# Designing a minibinder against CtsR

The target is CtsR, a Staphylococcus transcriptional regulator that represses heat-shock genes. Its site is a largely hydrophobic helical surface near the C-terminus, bordered by charged residues and a loop.

Target sequence: MHNMSDIIEQYIKKLFEEAQDDVVEIQRANIAQRFDCVPSQLNYVIKTRFTNEHGYEIESKRGGGGYIRITKVETKDQGNYIKRLMELIGPAISQQQALYIIDGLLENNLITEREAKMIAAIVDRETLKMDVAARDIIRANILKRLLPVINYY

Starting binder, with 66 residues and three helices: MTEEEKKEKNKKRLLKIKAEVKKKLRKKGSKIIWRAMDNVIWDILPSENYPEELLEVLERIAKVLD

Predicted structure:
């Protein structure tokens, strides 16, 4: 997909590569001007593509002239990343949050694309067809058992 | 059907599901998913008191691994 969200995401990732640094600061006004987009579009990209589940931390300054600081959490310490994911899951997890975790594992080369597809199918709402509360609890339990196994291998 | 017969039937059904999932995951060659799902299925048990809905979910999990 070549939508504006994808374009903004690729631009931010390019900034990480060019800086050769784990921290990128983005001026909100510069993004709006460069891509001729509204502030909500940048916020959407940050909230969906640069999440804690993907391995990022976001610091935001208030105001229209503020900036967003995106810190890329080092994933060479696989145990630390897995520990953070375990904390994010909690006792129940939605399908959307589960997909963010799966995407993060794939993006960080901890699982293969085939494994990501299998896990996504296992935790899919149609596979886990039950009442919503029980479904989200089962989904969390599946992921909590999977994550330590990844750390072991 | 008595309550005891119902529990025994569900236990046999669950053991069949476990064996099926284990076989499929070993065939597909992913040690990570194989070991993870083996643990999940054992931890959802030990209850001998399985709602039919949960057994159906576990059977769907087995099917998506084909």
């Amino acid at each position: 997909m070549h939508n504006m969200s994808d374009i903004i995401e690729q631009y931010i990732k390019k900034l990480f590569e060019e800086a050769q640094d784990d921290v990128v600061e983005i001026q909100r006004a510069n993004i709006a001007q460069r891509f001729d987009c509204v502030p909500s579009q940048l916020n959407y990209v940050i909230k969906t593509r640069f999440t804690n589940e993907h391995g990022y931390e976001i610091e935001s300054k208030r105001g229209g002239g503020g900036y967003i600081r995106i810190t890329k959490v080092e994933t060479k310490d696989q145990g630390n990343y897995i520990k953070r994911l375990m904390e994010l899951i909690g006792p129940a997890i939605s399908q959307q949050q589960a997909l963010y975790i799966i995407d993060g594992l794939l993006e960080n080369n901890l699982i293969t694309e085939r494994e990501a597809k299998m896990i996504a199918a296992i935790v899919d709402r149609e596979t886990l067809k039950m009442d919503v509360a029980a479904r989200d609890i089962i989904r969390a339990n599946i992921l909590k058992r999977l994550l330590p196994v990844i750390n072991y291998y | 059907m008595t309550e005891e017969e119902k529990k025994e039937k569900n236990k046999k059904r669950l053991l069949k599901i476990k064996a099926e999932v284990k076989k499929k995951l070993r065939k597909k060659g992913s040690k990570i998913i194989w070991r993870a799902m083996d643990n999940v299925i054992w931890d959802i048990l030990p209850s001998e008191n399985y709602p039919e809905e949960l057994l159906e979910v576990l059977e769907r999990i087995a099917k998506v691994l084909d």

Every structure and binding effect described here is computed, not measured. Each variant mutates the current lead, the best binder design so far. Residues numbered above 100 always belong to the target.

## 1. Ala36Leu and Arg60Phe

Binder Ala36, in helix 2, rests on target Leu146, and Arg60, in helix 3, lies against Thr127. What would you expect Ala36Leu and Arg60Phe to do to binding, if anything?

They are predicted to weaken it greatly, so the starting design stays. No reliable bound structure emerges. Crowding is plausible, but neither mutation can be blamed alone.

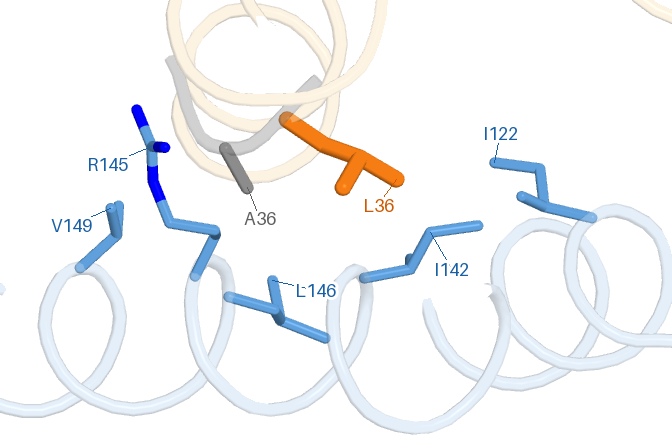
Ala36Leu, with the old side chain gray, the new one orange, and target residues including Ile142, Arg145 and Leu146 blue. Each close-up shows one of several predicted models, with close polar atoms joined by dashes; the text goes by what most predictions agree on, which may be fewer bonds.

## 2. Ala36Phe and Arg60Ile

The same binder positions, facing target Leu146 and Thr127, now receive Ala36Phe and Arg60Ile. Is this pair helpful, harmful or neutral?

It hurts predicted binding and is dropped. The binder's placement is again uncertain. Both pairs enlarge Ala36 and remove Arg60, so either change, or both, could be responsible.

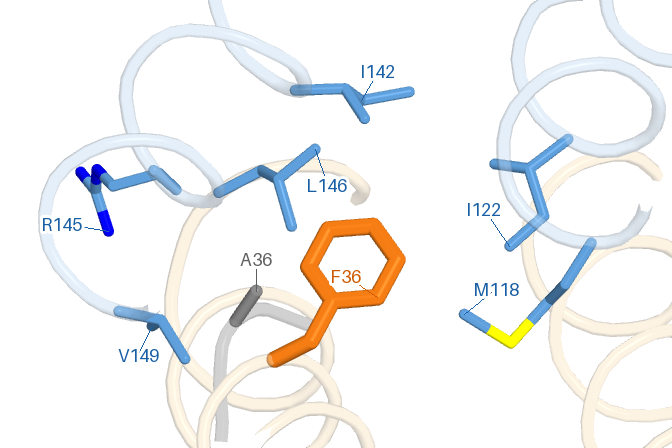
Ala36Phe, shown with target Met118, Ile122, Ile142 and Leu146.

## 3. Asn39Gly and Val57Ala

Binder Asn39, in helix 2, grazes target Arg145, while Val57, in helix 3, meets Leu128 and Met130 in the target loop. Would you agree that Asn39Gly with Val57Ala makes a better binder?

Yes, the predicted gain is large, and this variant becomes the current lead. Gly39 still grazes Arg145, and Ala57 keeps only Leu128. Binder Ile32, Leu54 and Arg60 gain contacts with Glu115, Ile138 and Lys129 respectively, while Met37 leaves Ile122. The smaller alanine may let helix 3 settle against the loop, though this variant cannot separate the mutations.

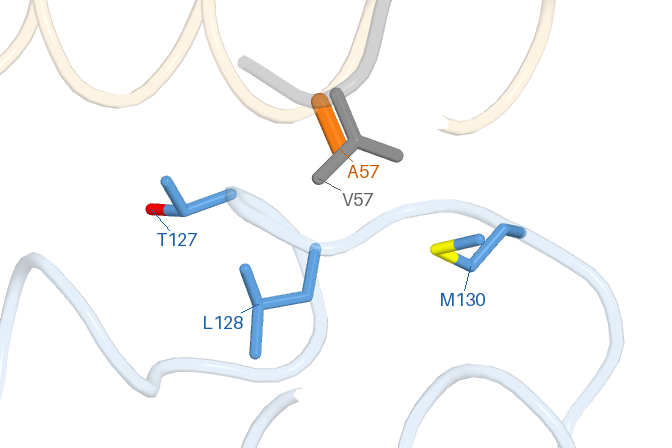
Val57Ala beside target Thr127, Leu128 and Met130, with the old binder laid onto the new pose.

## 4. Ile61Phe

Binder Ile61, in helix 3, nestles among target Ile122, Thr127 and Leu128. How does Ile61Phe alter recognition of the target?

Predicted recognition worsens sharply, and isoleucine stays. The model gives no dependable placement, so new contacts are unknown. A rigid aromatic ring may be too bulky for a space that suits a branched aliphatic chain.

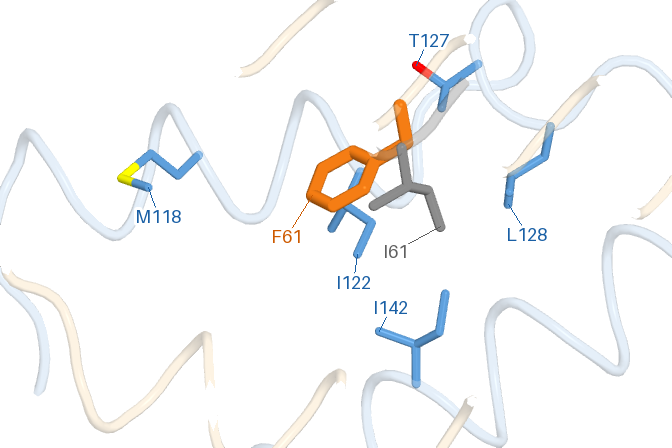
Ile61Phe, shown with target Ile122, Thr127 and Leu128.

## 5. Pro46Met

Binder Pro46, in helix 2, has no consistent contact with the target. What, if anything, would you expect Pro46Met to do to binding strength?

It is predicted to strengthen binding and joins Asn39Gly and Val57Ala in the current lead. Met46 has no consistent target partner either, so contacts do not explain the gain. Proline lacks a backbone NH and restricts backbone geometry, so replacing it might benefit the helix.

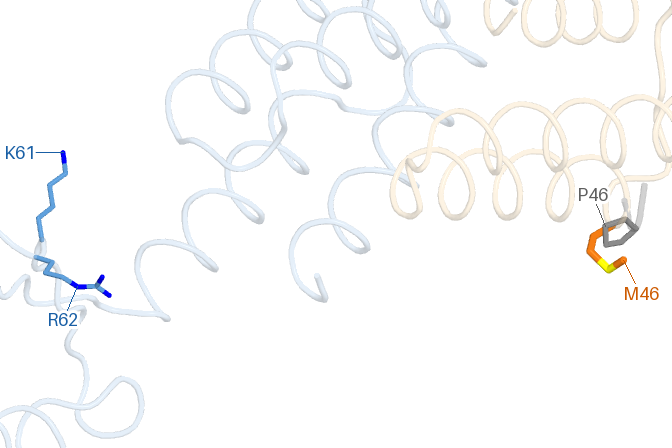
Pro46Met, shown with target Lys61 and Arg62.

## 6. Lys28Ala

Binder Lys28, in helix 1, leans on target Met118 and makes a backbone hydrogen bond to Arg114. How would you rate Lys28Ala: helpful, harmful or neutral?

It is about neutral in the prediction and is not adopted. Ala28 loses the Met118 contact but keeps the hydrogen bond, which suggests that the long lysine side chain adds little.

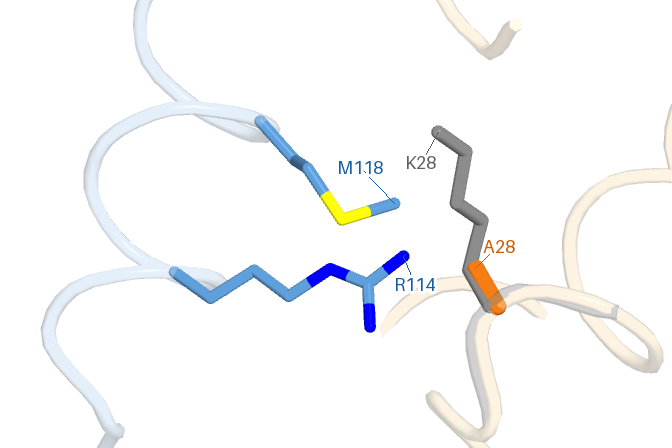
Lys28Ala beside target Arg114 and Met118, with the old binder laid onto the new pose.

## 7. Ala19Lys and Ala57Val

Binder Ala19, in helix 1, has no regular target partner, and Ala57 touches target Leu128. Suppose someone claims that Ala19Lys with Ala57Val beats the current lead. Do you agree?

The prediction disagrees: binding is worse, and neither mutation is kept. Lys19 finds no lasting contact. Val57 adds Met130, but binder Glu53 loses its hydrogen bond to the Asp131 backbone. Valine may hold the target loop away, although an effect of Lys19 cannot be excluded.

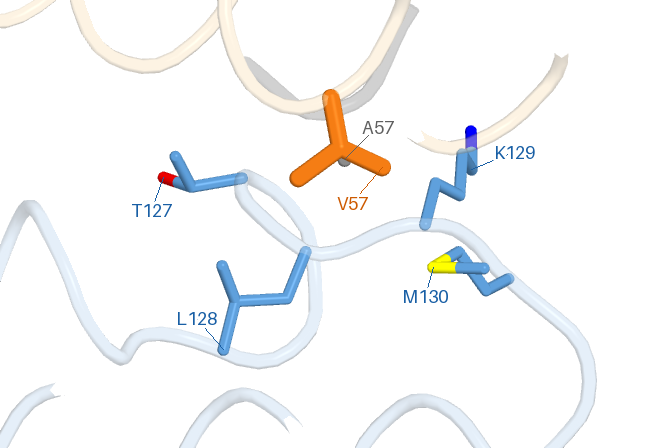
Ala57Val beside target Thr127, Leu128, Lys129 and Met130.

## 8. Ile33Ala and Leu65Phe

Binder Ile33, in helix 2, sits against target Glu115, Met118 and Ile119, while Leu65, in helix 3, touches Ile122. How do Ile33Ala and Leu65Phe affect recognition?

Modelled recognition becomes far worse, so the current lead stands. Ala33 loses its partners and only brushes Ile122, while Phe65 spreads across Met118, Ala121 and Ile122. Binder Leu25, Ser30 and Met37 gain contacts, and Val64 loses Ala121. Lost hydrophobic packing at position 33, a shift forced by the ring, or both could account for the decline.

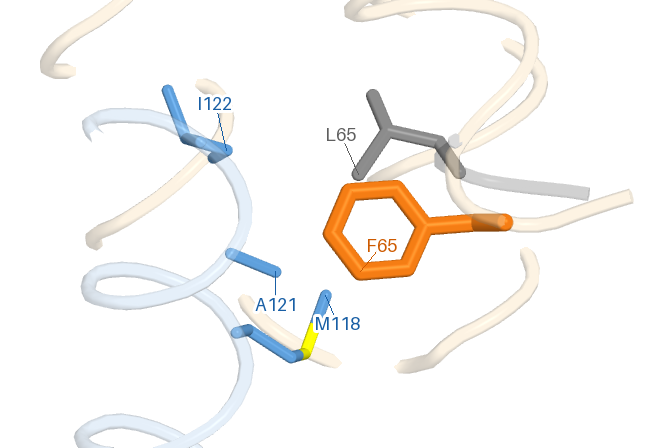
Leu65Phe beside target Met118, Ala121 and Ile122, with the old binder laid onto the new pose.

## 9. Ile44Tyr and Ala57Leu

Binder Ile44, in helix 2, makes no sustained target contact, and Ala57 rests on target Leu128. What would you expect from Ile44Tyr with Ala57Leu?

Computed binding weakens, and the pair is discarded. Tyr44 skims Ile138, and Leu57 reaches Leu128, Met130 and Ile138. However, binder Leu54 loses Ile138, and Glu53 loses its hydrogen bond to the Asp131 backbone. Bulk at position 57 may displace useful interactions, though tyrosine could contribute.

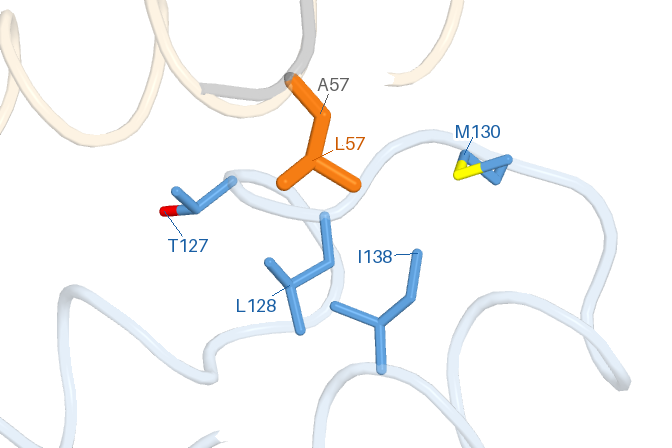
Ala57Leu beside target Leu128, Met130 and Ile138, with the old binder laid onto the new pose.

## 10. Ala57Val

Now Ala57Val alone replaces the binder alanine that touches target Leu128. Does it help, hurt or make no difference?

It hurts predicted binding, so alanine remains. Val57 touches Leu128 and Met130, but binder Glu53 and Arg60 lose hydrogen bonds to the backbones of Asp131 and Lys129. This isolates position 57: a small side chain probably lets its neighbours reach the loop, which seems worth more than extra hydrophobic contact.

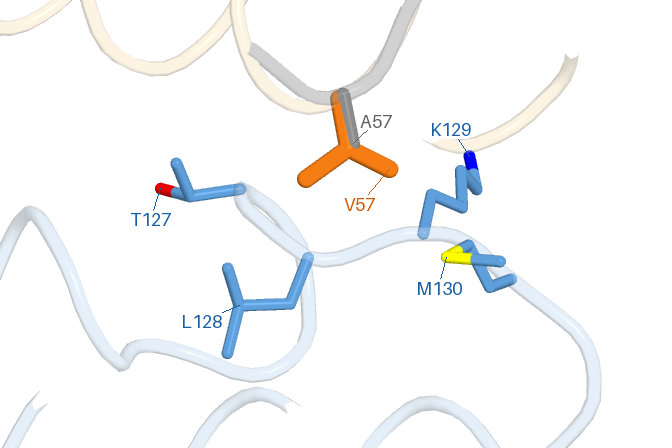
Ala57Val beside target Leu128, Lys129 and Met130, with the old binder laid onto the new pose.

## 11. Ile32Val

Binder Ile32, in helix 2, contacts target Glu115, Leu146, Val149 and Tyr153. Would you agree that the Ile32Val variant binds better than the current lead?

No, the two are predicted to be about equal, and Ile32 stays. Val32 retains only Val149, so the other contacts appear to contribute little.

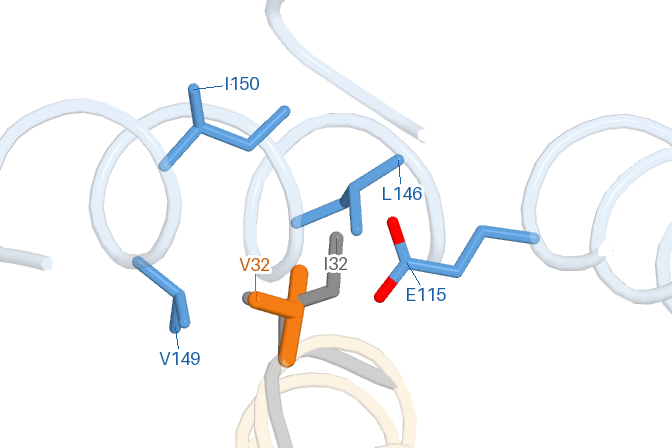
Ile32Val beside target Glu115, Leu146 and Val149, with the old binder laid onto the new pose.

## 12. Ser30Ala

Binder Ser30, in the loop before helix 2, hydrogen-bonds to target Glu115. How does Ser30Ala alter recognition?

Predicted recognition is essentially unchanged, and serine is retained. Ala30 gives up the hydrogen bond and touches Met118, while binder Met37 gains Ile142. The new packing may offset the loss, or the bond may be worth little in competition with water.

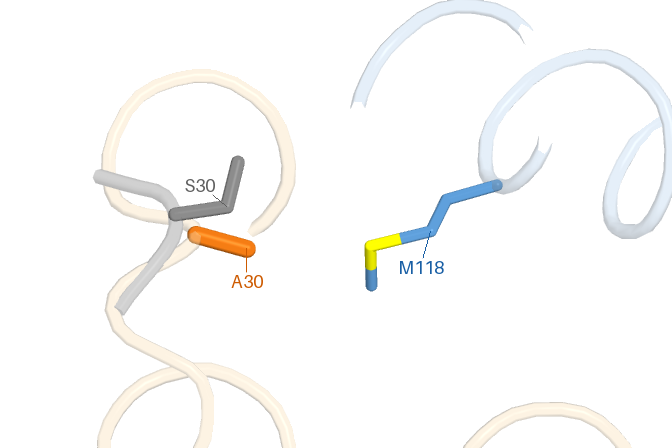
Ser30Ala beside target Met118, with the old binder laid onto the new pose.

## 13. Ile33Val

Ile33Val removes one carbon from the binder side chain that meets target Glu115, Met118 and Ile119. What would you expect this to do to binding, if anything?

Next to nothing is predicted, and the current lead stays. Val33 keeps only Ile119, while binder Leu65 picks up Met118. A shorter branched hydrophobic residue seems sufficient, perhaps because Leu65 compensates.

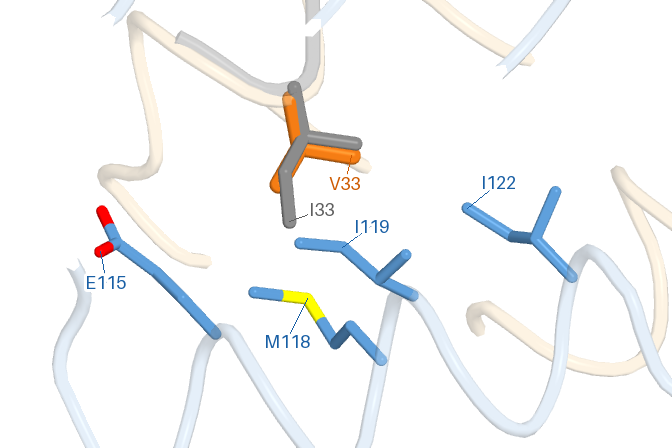
Ile33Val, shown with target Glu115, Met118, Ile119 and Ile122.

## 14. Glu52Asp and Leu58Phe

Binder Glu52 and Leu58 lie in helix 3, and neither engages the target consistently. Are Glu52Asp and Leu58Phe together helpful, harmful or neutral?

The computed effect is roughly neutral, and neither is carried forward. Asp52 keeps the negative charge without finding a partner, and Phe58 only just reaches Ile138. Both probably lie too far outside the main interface for these mutations to matter.

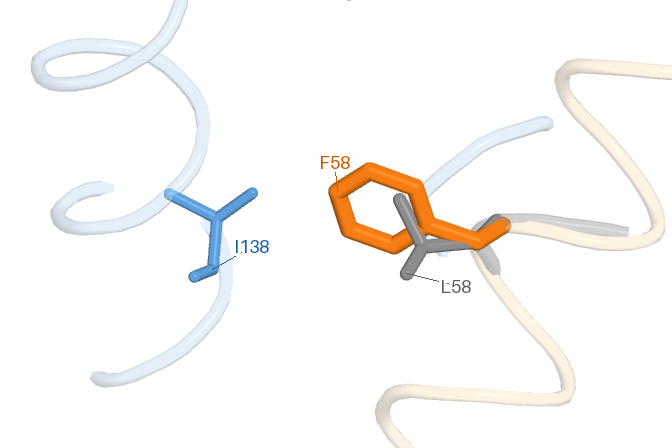
Leu58Phe beside target Ile138, with the old binder laid onto the new pose.

## 15. Ile33Lys and Val64Leu

Binder Ile33 lies against target Glu115, Met118 and Ile119, and Val64, in helix 3, touches Ala121 and Thr127. Do you agree or disagree that Ile33Lys with Val64Leu improves on the current lead?

Disagree: predicted binding is far worse, and the variant is dropped. No trustworthy complex emerges. Despite nearby Glu115, burying a charged lysine against methionine and isoleucine is likely to be costly, although Leu64 might also crowd the target.

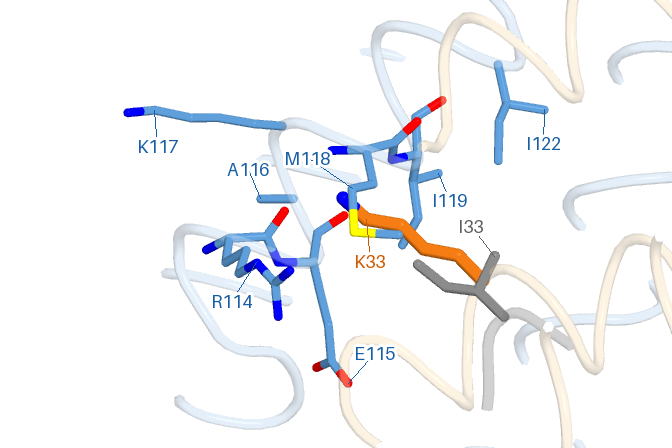
Ile33Lys beside target Glu115, Met118 and Ile119, with the variant laid onto the earlier design's pose.

## 16. Val40Ala and Asp43Thr

In helix 2, binder Val40 presses against target Ile142 and Arg145, and Asp43 forms a salt bridge with that arginine. How do Val40Ala and Asp43Thr change recognition?

Modelled recognition worsens greatly, and neither mutation is kept. Ala40 has the same partners, while Thr43 replaces the salt bridge with a hydrogen bond. Binder Arg35 gains a hydrogen bond to Tyr153, and Met37 reaches Ile122 and Ile142. These additions apparently cannot make up for the lost charge pairing, the reduced hydrophobic bulk, or both.

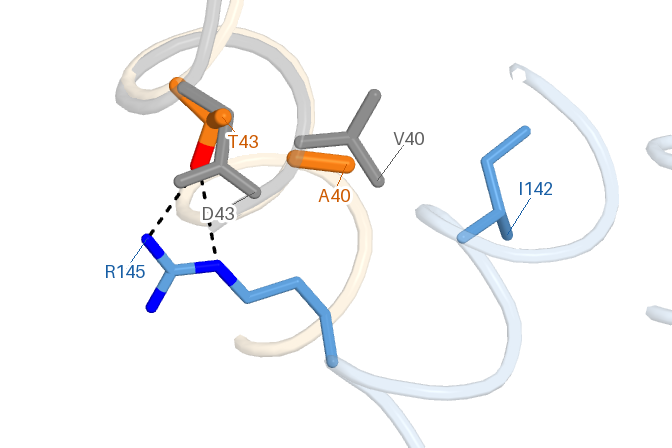
Val40Ala and Asp43Thr beside target Ile142 and Arg145, with the old binder laid onto the new pose.

## What CtsR wants from a binder

The best design is variant 5, which carries Asn39Gly, Pro46Met and Val57Ala. Its interface is modelled with confidence, and it is predicted to bind far better than the start.

Final sequence: MTEEEKKEKNKKRLLKIKAEVKKKLRKKGSKIIWRAMDGVIWDILMSENYPEELLEALERIAKVLD

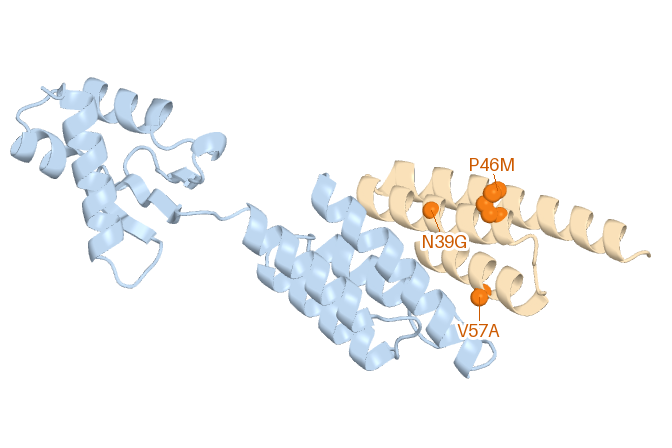
The final complex, with the target pale blue, the binder pale orange, and Asn39Gly, Pro46Met and Val57Ala as orange spheres.

The predictions favor an aliphatic face on binder helices 2 and 3. Position 33 takes isoleucine or valine against target Ile119, Ala36 meets Leu146, and Val40 covers Ile142. Ile61, Val64 and Leu65 cover the patch around target Ala121, Ile122 and Thr127.

At the target loop, they favor alanine at binder position 57, probably because it lets Glu53 and Arg60 hydrogen-bond to the target backbone. The best design also pairs Asp43 with target Arg145. Methionine is favored over proline at position 46, while the separate contribution of Gly39 is unknown. Positions 28, 30 and 32 each tolerate a smaller side chain.

The predictions argue against valine at 57 and phenylalanine at 61. Paired mutations suggest, less firmly, avoiding extra bulk at 36, 57, 64 and 65, alanine or lysine at 33, loss of Arg60, and trimming Val40 while removing the charge at 43. Overall, they favor a close fit that preserves the surrounding polar bonds over larger side chains that simply touch more of the target.